Design review of a minibinder against a bacterial cyclase

The target is a bacterial cyclase with this sequence: MPVFDYSFTVAAPLAAVRDFHRDTTALRRLTPPPTIVQIHSVEPLAEGSVSRFTLWVGPLPLRWKAVHRNVSDRGFTDVQAEGPARRWEHTHTFVPLGPDLTEIREHIEYEHKPGVWGVVTRLLFSWPNLRFMFAYRAWATRRGLRRPAGT

The starting design is a 68-residue minibinder: DEEDEEEEKEEMKAILREFFGDNEEVIEALFKLFLLARDFLEKIPPNFKPTIEELAQFFVDYQEKLDQ

Computed backbone of the complex, before any changes:
């Protein structure tokens, strides 16, 4: 059963990290090119809230419905209700290390479907590709928390 | 500010070196292409569906804004 873990720190208070992840545009900013994120609908983050989007990897659409669980100031879990994986549960944990320092922990538990979709997800969610995606996410998070609007 | 921009640049280049090697001419080119792609993706609407027609129209509009 594949598990992926990635953690990093940002020079920002817990509240800023929390708010950054509650912004409904975060997925678009945190997804590395050339993947295109098409948002269909996003409810404000709350227990049981739903996001619907499609990830476009070239001509390949990956339609996704995420349901949010365990929502708090310290994190939340994205659960795939519809999507390319047999199971996908992505937990975000925010750990305050100081007044202007927060650790962000990413934990993914996932399983592949049999057949063609299993081949697709084994390529797209391979360890090297996930590592790149989360290295980019760390970079984009730090950038987003450092830049004031309009710079 | 300029210090933040330089720090962000070097952080991204370090990531690129990890995944694509350490040839600085290649890394510089990849970095520029990556930023251009990111800027493009940040400007598309949230519900953008990337059909050939939609991409072509957006590219035309985007090129008019770049004007260099």
């Amino acid at each position: 059963m594949p598990v992926f873990d990635y953690s990093f720190t940002v020079a920002a208070p817990l509240a800023a990290v929390r708010d950054f992840h509650r912004d409904t545009t975060a997925l678009r900013r945190l997804t590395p090119p050339p993947t295109i994120v098409q948002i269909h609908s996003v409810e404000p983050l709350a227990e049981g809230s739903v996001s619907r989007f499609t990830l476009w990897v070239g001509p390949l659409p990956l339609r996704w419905k995420a349901v949010h669980r365990n929502v708090s100031d310290r994190g939340f879990t994205d659960v795939q209700a519809e999507g390319p994986a047999r199971r996908w549960e992505h937990t975000h944990t925010f750990v305050p290390l100081g007044p202007d320092l927060t650790e962000i922990r990413e934990h993914i538990e996932y399983e592949h479907k049999p057949g063609v979709w299993g081949v697709v997800t084994r390529l797209l969610f391979s360890w090297p590709n996930l590592r790149f995606m989360f290295a980019y996410r760390a970079w984009a998070t730090r950038r987003g928390l450092r830049r004031p609007a309009g710079t | 500010d300029e210090e933040d921009e330089e720090e962000e640049k070097e952080e991204m280049k370090a990531i690129l070196r990890e995944f694509f090697g350490d040839n600085e001419e290649v890394i510089e080119a990849l970095f520029k292409l990556f930023l251009l792609a990111r800027d493009f993706l940040e400007k598309i609407p949230p519900n953008f569906k990337p059909t050939i027609e939609e991409l072509a129209q957006f590219f035309v509009d985007y090129q008019e804004k770049l004007d260099q």

All structures and binding effects described here are computed predictions, not measurements.

Round 1 tries M12F in the binder's first helix, where the methionine rests against the target's Y136 and W139. Against the incumbent, here the starting design, M12F is predicted to leave binding about unchanged. The phenylalanine meets the same aromatic residues, so the ring apparently adds little to what methionine supplies. The edit is not kept.

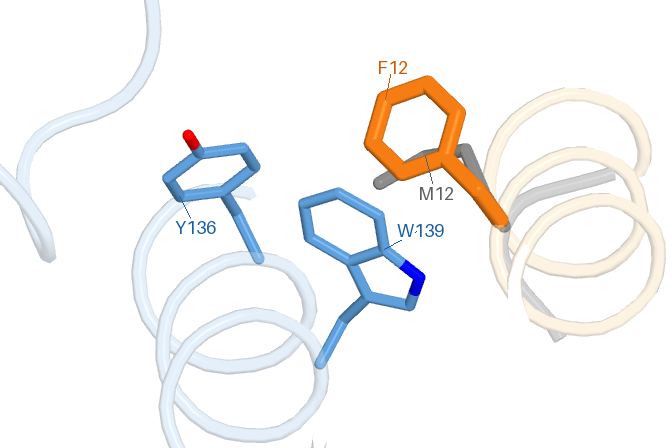
M12F beside target Y136 and W139, with the old side chain in gray, the new one in orange and target residues in blue. These views use one predicted model apiece and draw its polar contacts as dashes; the discussion ignores those that don't recur across predictions.

Round 2 tries E8Y, also in the first helix. The glutamate forms salt bridges with target R143, R146 and R147, lies against R143, and has a backbone hydrogen bond with W139. The variant is predicted to bind far more weakly than the incumbent. It has no reliable modelled pose, but a neutral tyrosine cannot form those salt bridges, which is the likely cost.

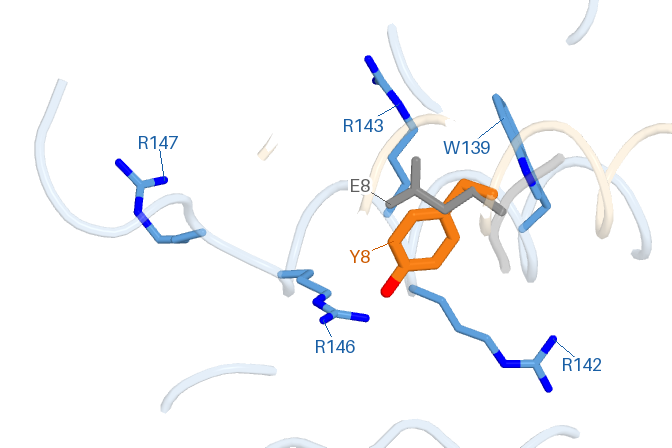
E8Y with target W139, R142, R143, R146 and R147.

Round 3 makes E8W, replacing the same glutamate at the target's arginine cluster. With E8W applied, binding is expected to be greatly reduced. This variant cannot be placed with confidence either. Tryptophan can stack on arginine, but that seems a poor substitute for a negative charge here, and its bulk may also be hard to fit.

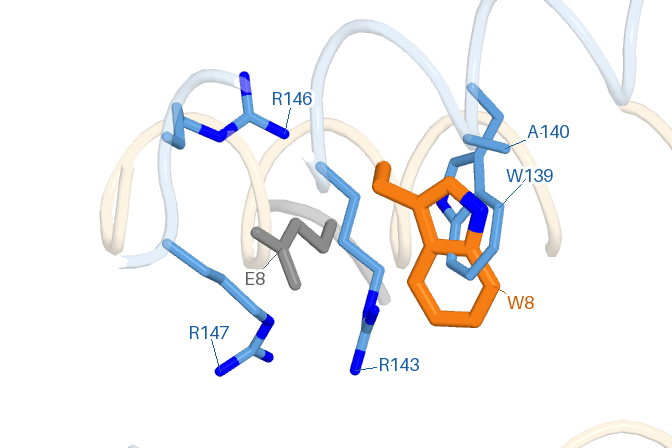
E8W, laid onto the earlier design's pose, with target W139, A140, R143, R146 and R147.

Round 4 moves to the second helix with L41Q. The leucine sits against target P33 and I36. I'd call L41Q a loser for predicted binding, by a wide margin. No dependable pose emerges, and my inference is that a polar amide is ill suited to this nonpolar patch, where it would shed water without finding good hydrogen-bond partners.

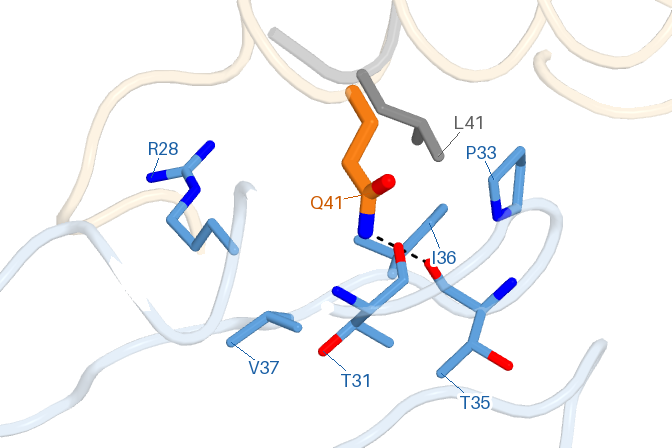
L41Q with target R28, T31, P33, T35, I36 and V37.

Round 5 combines E8Q, R38W and P50Y. Binder E8 pairs with the arginine cluster. R38, in the second helix, leans on target W139 close to the like charge of R143, and the binder's loop residue P50 touches target I36 and W56. The predicted outcome for engagement of the target is a loss. The pose is uncertain and no edit can be singled out, though removing the charge at position 8 fits the earlier results there.

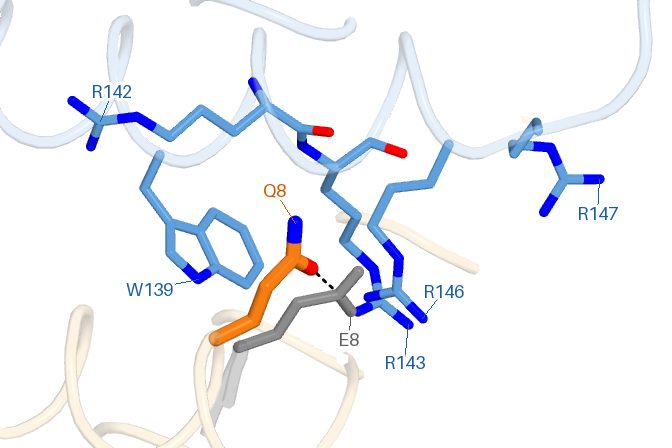
E8Q with target W139, R142, R143, R146 and R147.

Round 6 tries E5M near the start of the first helix, where the glutamate makes a salt bridge with target R147. Put simply, E5M is predicted to make the binder stick much less tightly. There is no trustworthy pose to inspect. Methionine cannot pair with the arginine's charge, which suggests that this basic patch needs acidic partners beyond position 8.

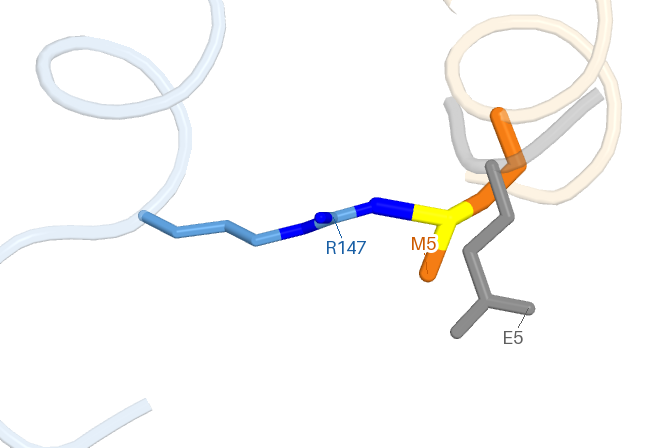
E5M with target R147.

Round 7 combines E8D, A14E and F34L. Binder E8 engages target W139 and the arginine cluster, A14 in the first helix has no stable target contact, and F34 in the second lies against target P33, F132 and Y136. Against the incumbent, these edits are predicted to give a better binder, and all three are carried forward.

D8 keeps the contacts that glutamate makes, and E14 still has no steady partner. L34 retains target P33 and Y136 but gives up F132, while binder R38 gains a hydrogen bond to target Y136. A smaller residue at 34 may make room for that bond, and the extra acid may suit a basic surface, but the credit cannot be divided among the edits.

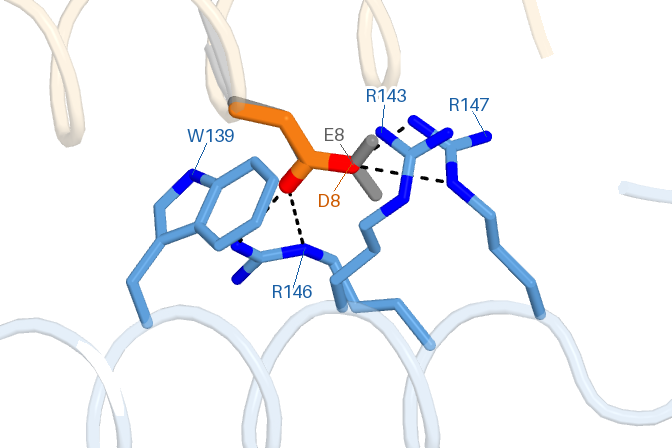
E8D with target W139, R143, R146 and R147.

Round 8 tries F31Y in the second helix, at a position with no lasting contact with the target. Set beside the incumbent, the F31Y variant is predicted to bind more tightly, and it becomes the new incumbent. The tyrosine makes no steady contact either, and binder P50 loses its contact with target W56. The contacts do not explain this gain.

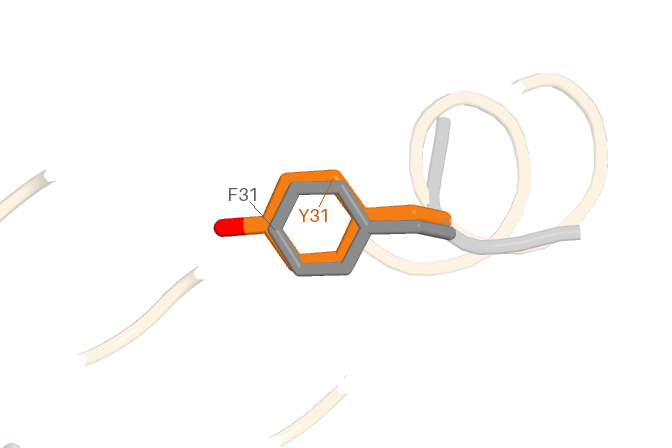
F31Y, with no target residue near enough to be drawn.

Round 9 makes E5D, E7N and E18D along the first helix. In the incumbent, E5 forms salt bridges with target R143 and R147, E7 with target R146, and E18 with target R131. With these edits applied, computed binding is reduced. D5 keeps only R147, N7 has no regular partner, and D18 still pairs with R131. The lost salt bridges at positions 5 and 7 are the likely cause, through shorter reach and lost charge respectively, although neither edit is tested alone.

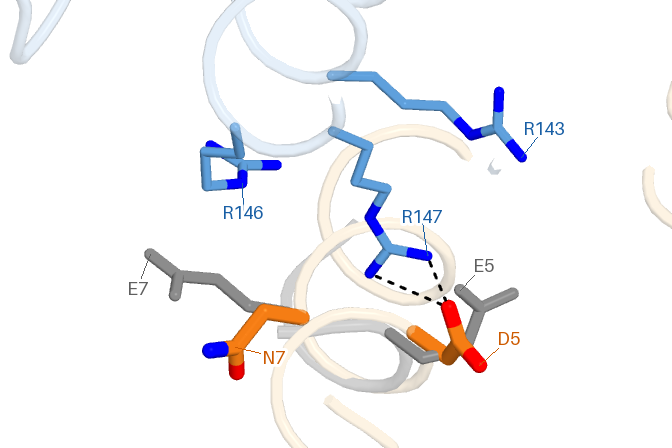
E5D and E7N with target R143, R146 and R147.

Round 10 applies M12F to the current incumbent, whose methionine still lies against target Y136 and W139. I'd call M12F a heavy loser for predicted binding this time, and it yields no reliable pose. The same edit is neutral in round 1, so its effect appears to depend on the edits adopted since. Perhaps the altered packing accommodates a flexible methionine more easily than a rigid ring.

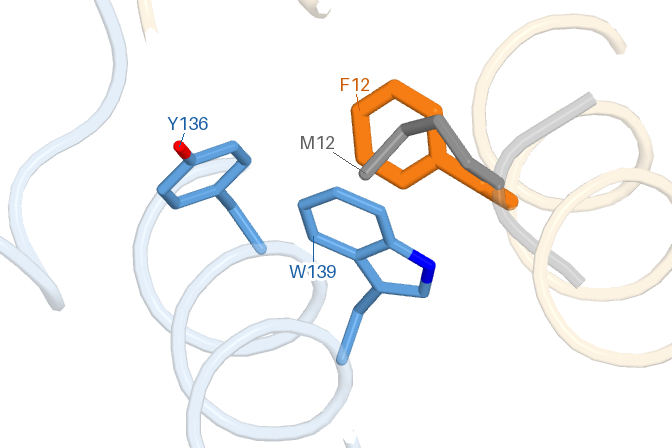
M12F with target Y136 and W139.

Round 11 combines F19V, E42R and P46R. F19 in the first helix rests on target R131 and F132, and E42 in the second only grazes target R28. The loop residue P46 lies against R28 too, and shares a backbone-to-backbone hydrogen bond with target I39. The predicted outcome for engagement is a large loss, with no pose that can be trusted. Valine offers less nonpolar surface, the new arginines may repel R28, and removing proline may loosen the loop; any of these could contribute.

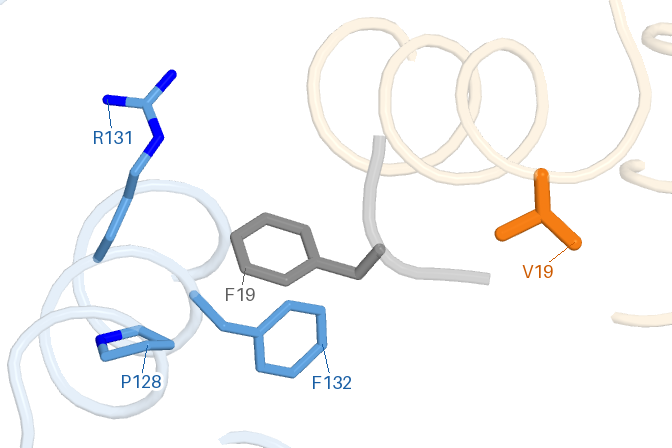
F19V, laid onto the earlier design's pose, with target P128, R131 and F132.

Round 12 tries K49F in the binder's loop, where the lysine lies against target W56. Put simply, the binder is predicted to stick about as well as before. The phenylalanine keeps W56 and also reaches target I36, so an added contact need not mean a gain. Lysine's hydrocarbon stem may already provide the packing that matters, and K49 stays.

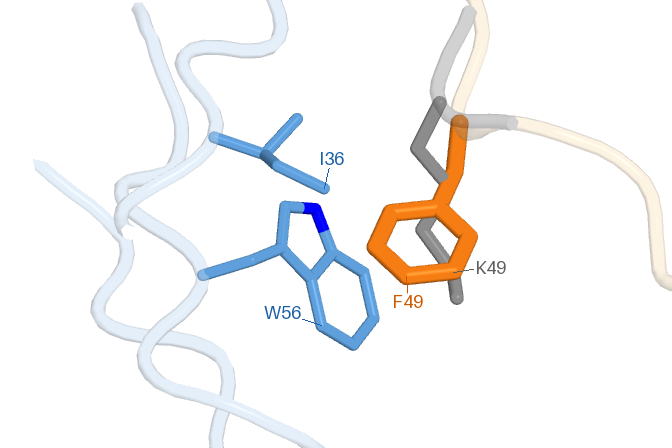
K49F with target I36 and W56.

Round 13 tries L41S. In the incumbent, this leucine touches target P33 and I36 and has a backbone hydrogen bond with target R28. Against that design, L41S is predicted to leave a far poorer binder, whose placement is uncertain. Serine could in principle keep a backbone bond, so the lost nonpolar side chain is the likelier cause, in agreement with L41Q.

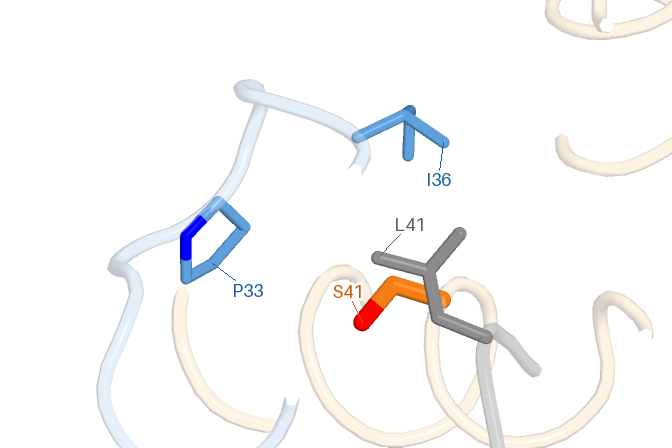
L41S with target P33 and I36.

Round 14 makes N47E in the loop, where the asparagine has a backbone hydrogen bond with target Q38. The variant is modelled as binding far more weakly than the incumbent. E47 keeps that bond, and binder P50 and L55 gain contacts with target W56 and I36 respectively, while binder R38 loses its hydrogen bond to the backbone of target R29. The binder may be sitting differently, but these changes do not clearly account for so large a drop.

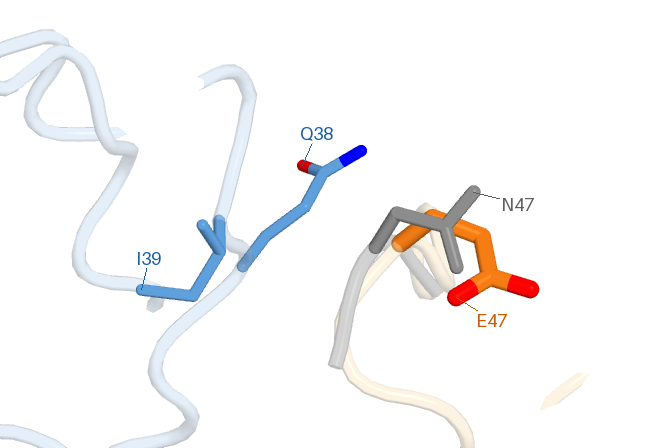
N47E with target Q38 and I39.

Round 15 tries R38G. This binder arginine hydrogen-bonds to the target's Y136 and R29 backbone and rests on its P33 and W139, while sitting near the positive charge of target R143. With R38G applied, binding is expected to fall sharply. No convincing pose results. Glycine removes the side chain and tends to destabilize a helix, which probably outweighs any relief from charge repulsion.

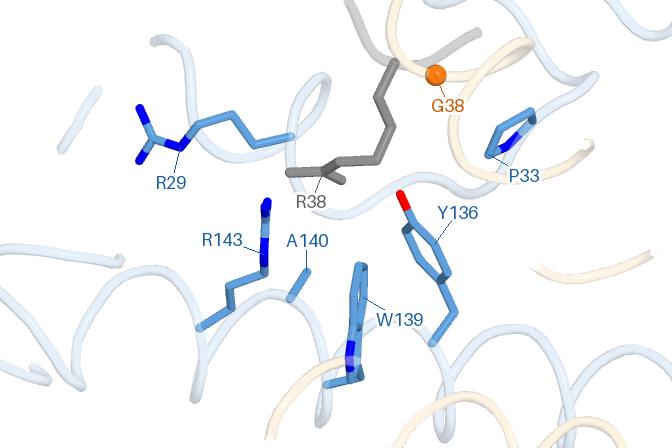
R38G with target R29, P33, Y136, W139, A140 and R143.

Round 16 tries L34I in the second helix, where the leucine touches target P33 and Y136. I'd call L34I a winner for predicted binding, and it is kept. The isoleucine retains Y136 and trades P33 for target W139. Binder P46 and F48 gain backbone hydrogen bonds with target R28, though P46 no longer packs against it. The two side chains are the same size, so the gain plausibly comes from shape, with the shifted branch fitting the aromatic patch better.

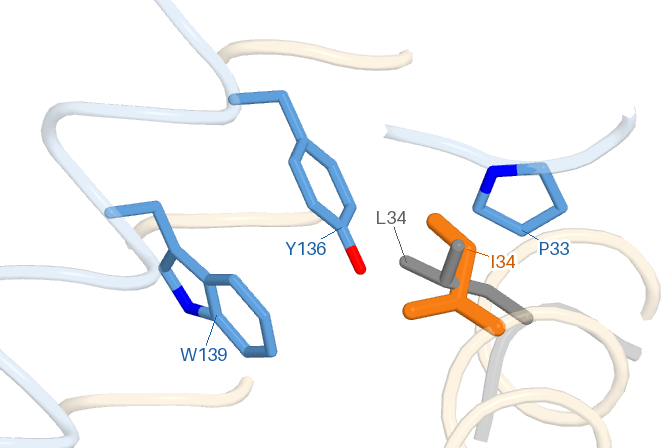
L34I with target P33, Y136 and W139.

The best design overall is the round 16 variant, which carries E8D, A14E, F31Y and F34I relative to the start. It is predicted to bind far better than the starting design, and its interface is modelled with confidence.

Its sequence is: DEEDEEEDKEEMKEILREFFGDNEEVIEALYKLILLARDFLEKIPPNFKPTIEELAQFFVDYQEKLDQ

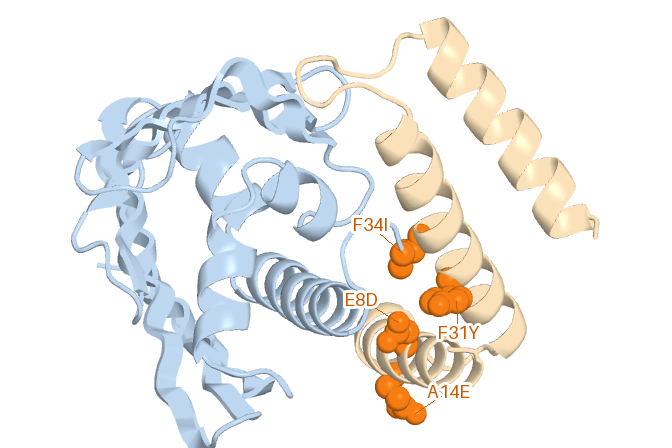
The whole final complex, with the target in pale blue, the binder in pale orange and the side chains that differ from the start as orange spheres.

The predictions favor a binder whose first helix presents acids to the target's arginines. Binder E5, D8 and E11 meet the cluster of target R142, R143, R146 and R147, and binder E18 pairs with target R131. Position 8 accepts either acid, while position 5 may benefit from glutamate's longer reach. Aromatic residues at 8 and methionine at 5 fare very badly.

Next to those charges, the target's F132, Y136 and W139 call for closely fitted nonpolar side chains, supplied by binder M12, I15, L16, F19, F20 and I34. Fit appears to matter more than bulk: isoleucine is favored over leucine at 34, and phenylalanine at 12 is neutral at best. Binder R38 is worth keeping despite the nearby positive charge, since it both packs and hydrogen-bonds. Position 41 favors leucine over the polar residues tried, even though its only steady contact in the final model is a backbone hydrogen bond with target R28. Tyrosine is favored over phenylalanine at 31 for reasons the interface does not reveal.

The binder's loop holds target R28, Q38 and I39 through backbone hydrogen bonds at I44, P46, N47 and F48, while its K49 and P50 cover target W56 and I36. Position 49 tolerates lysine or phenylalanine. Overall, the predictions favor preserving this loop and avoiding glutamate at 47, glycine at 38, polar side chains at 41, and the removal of acids that face the arginine cluster.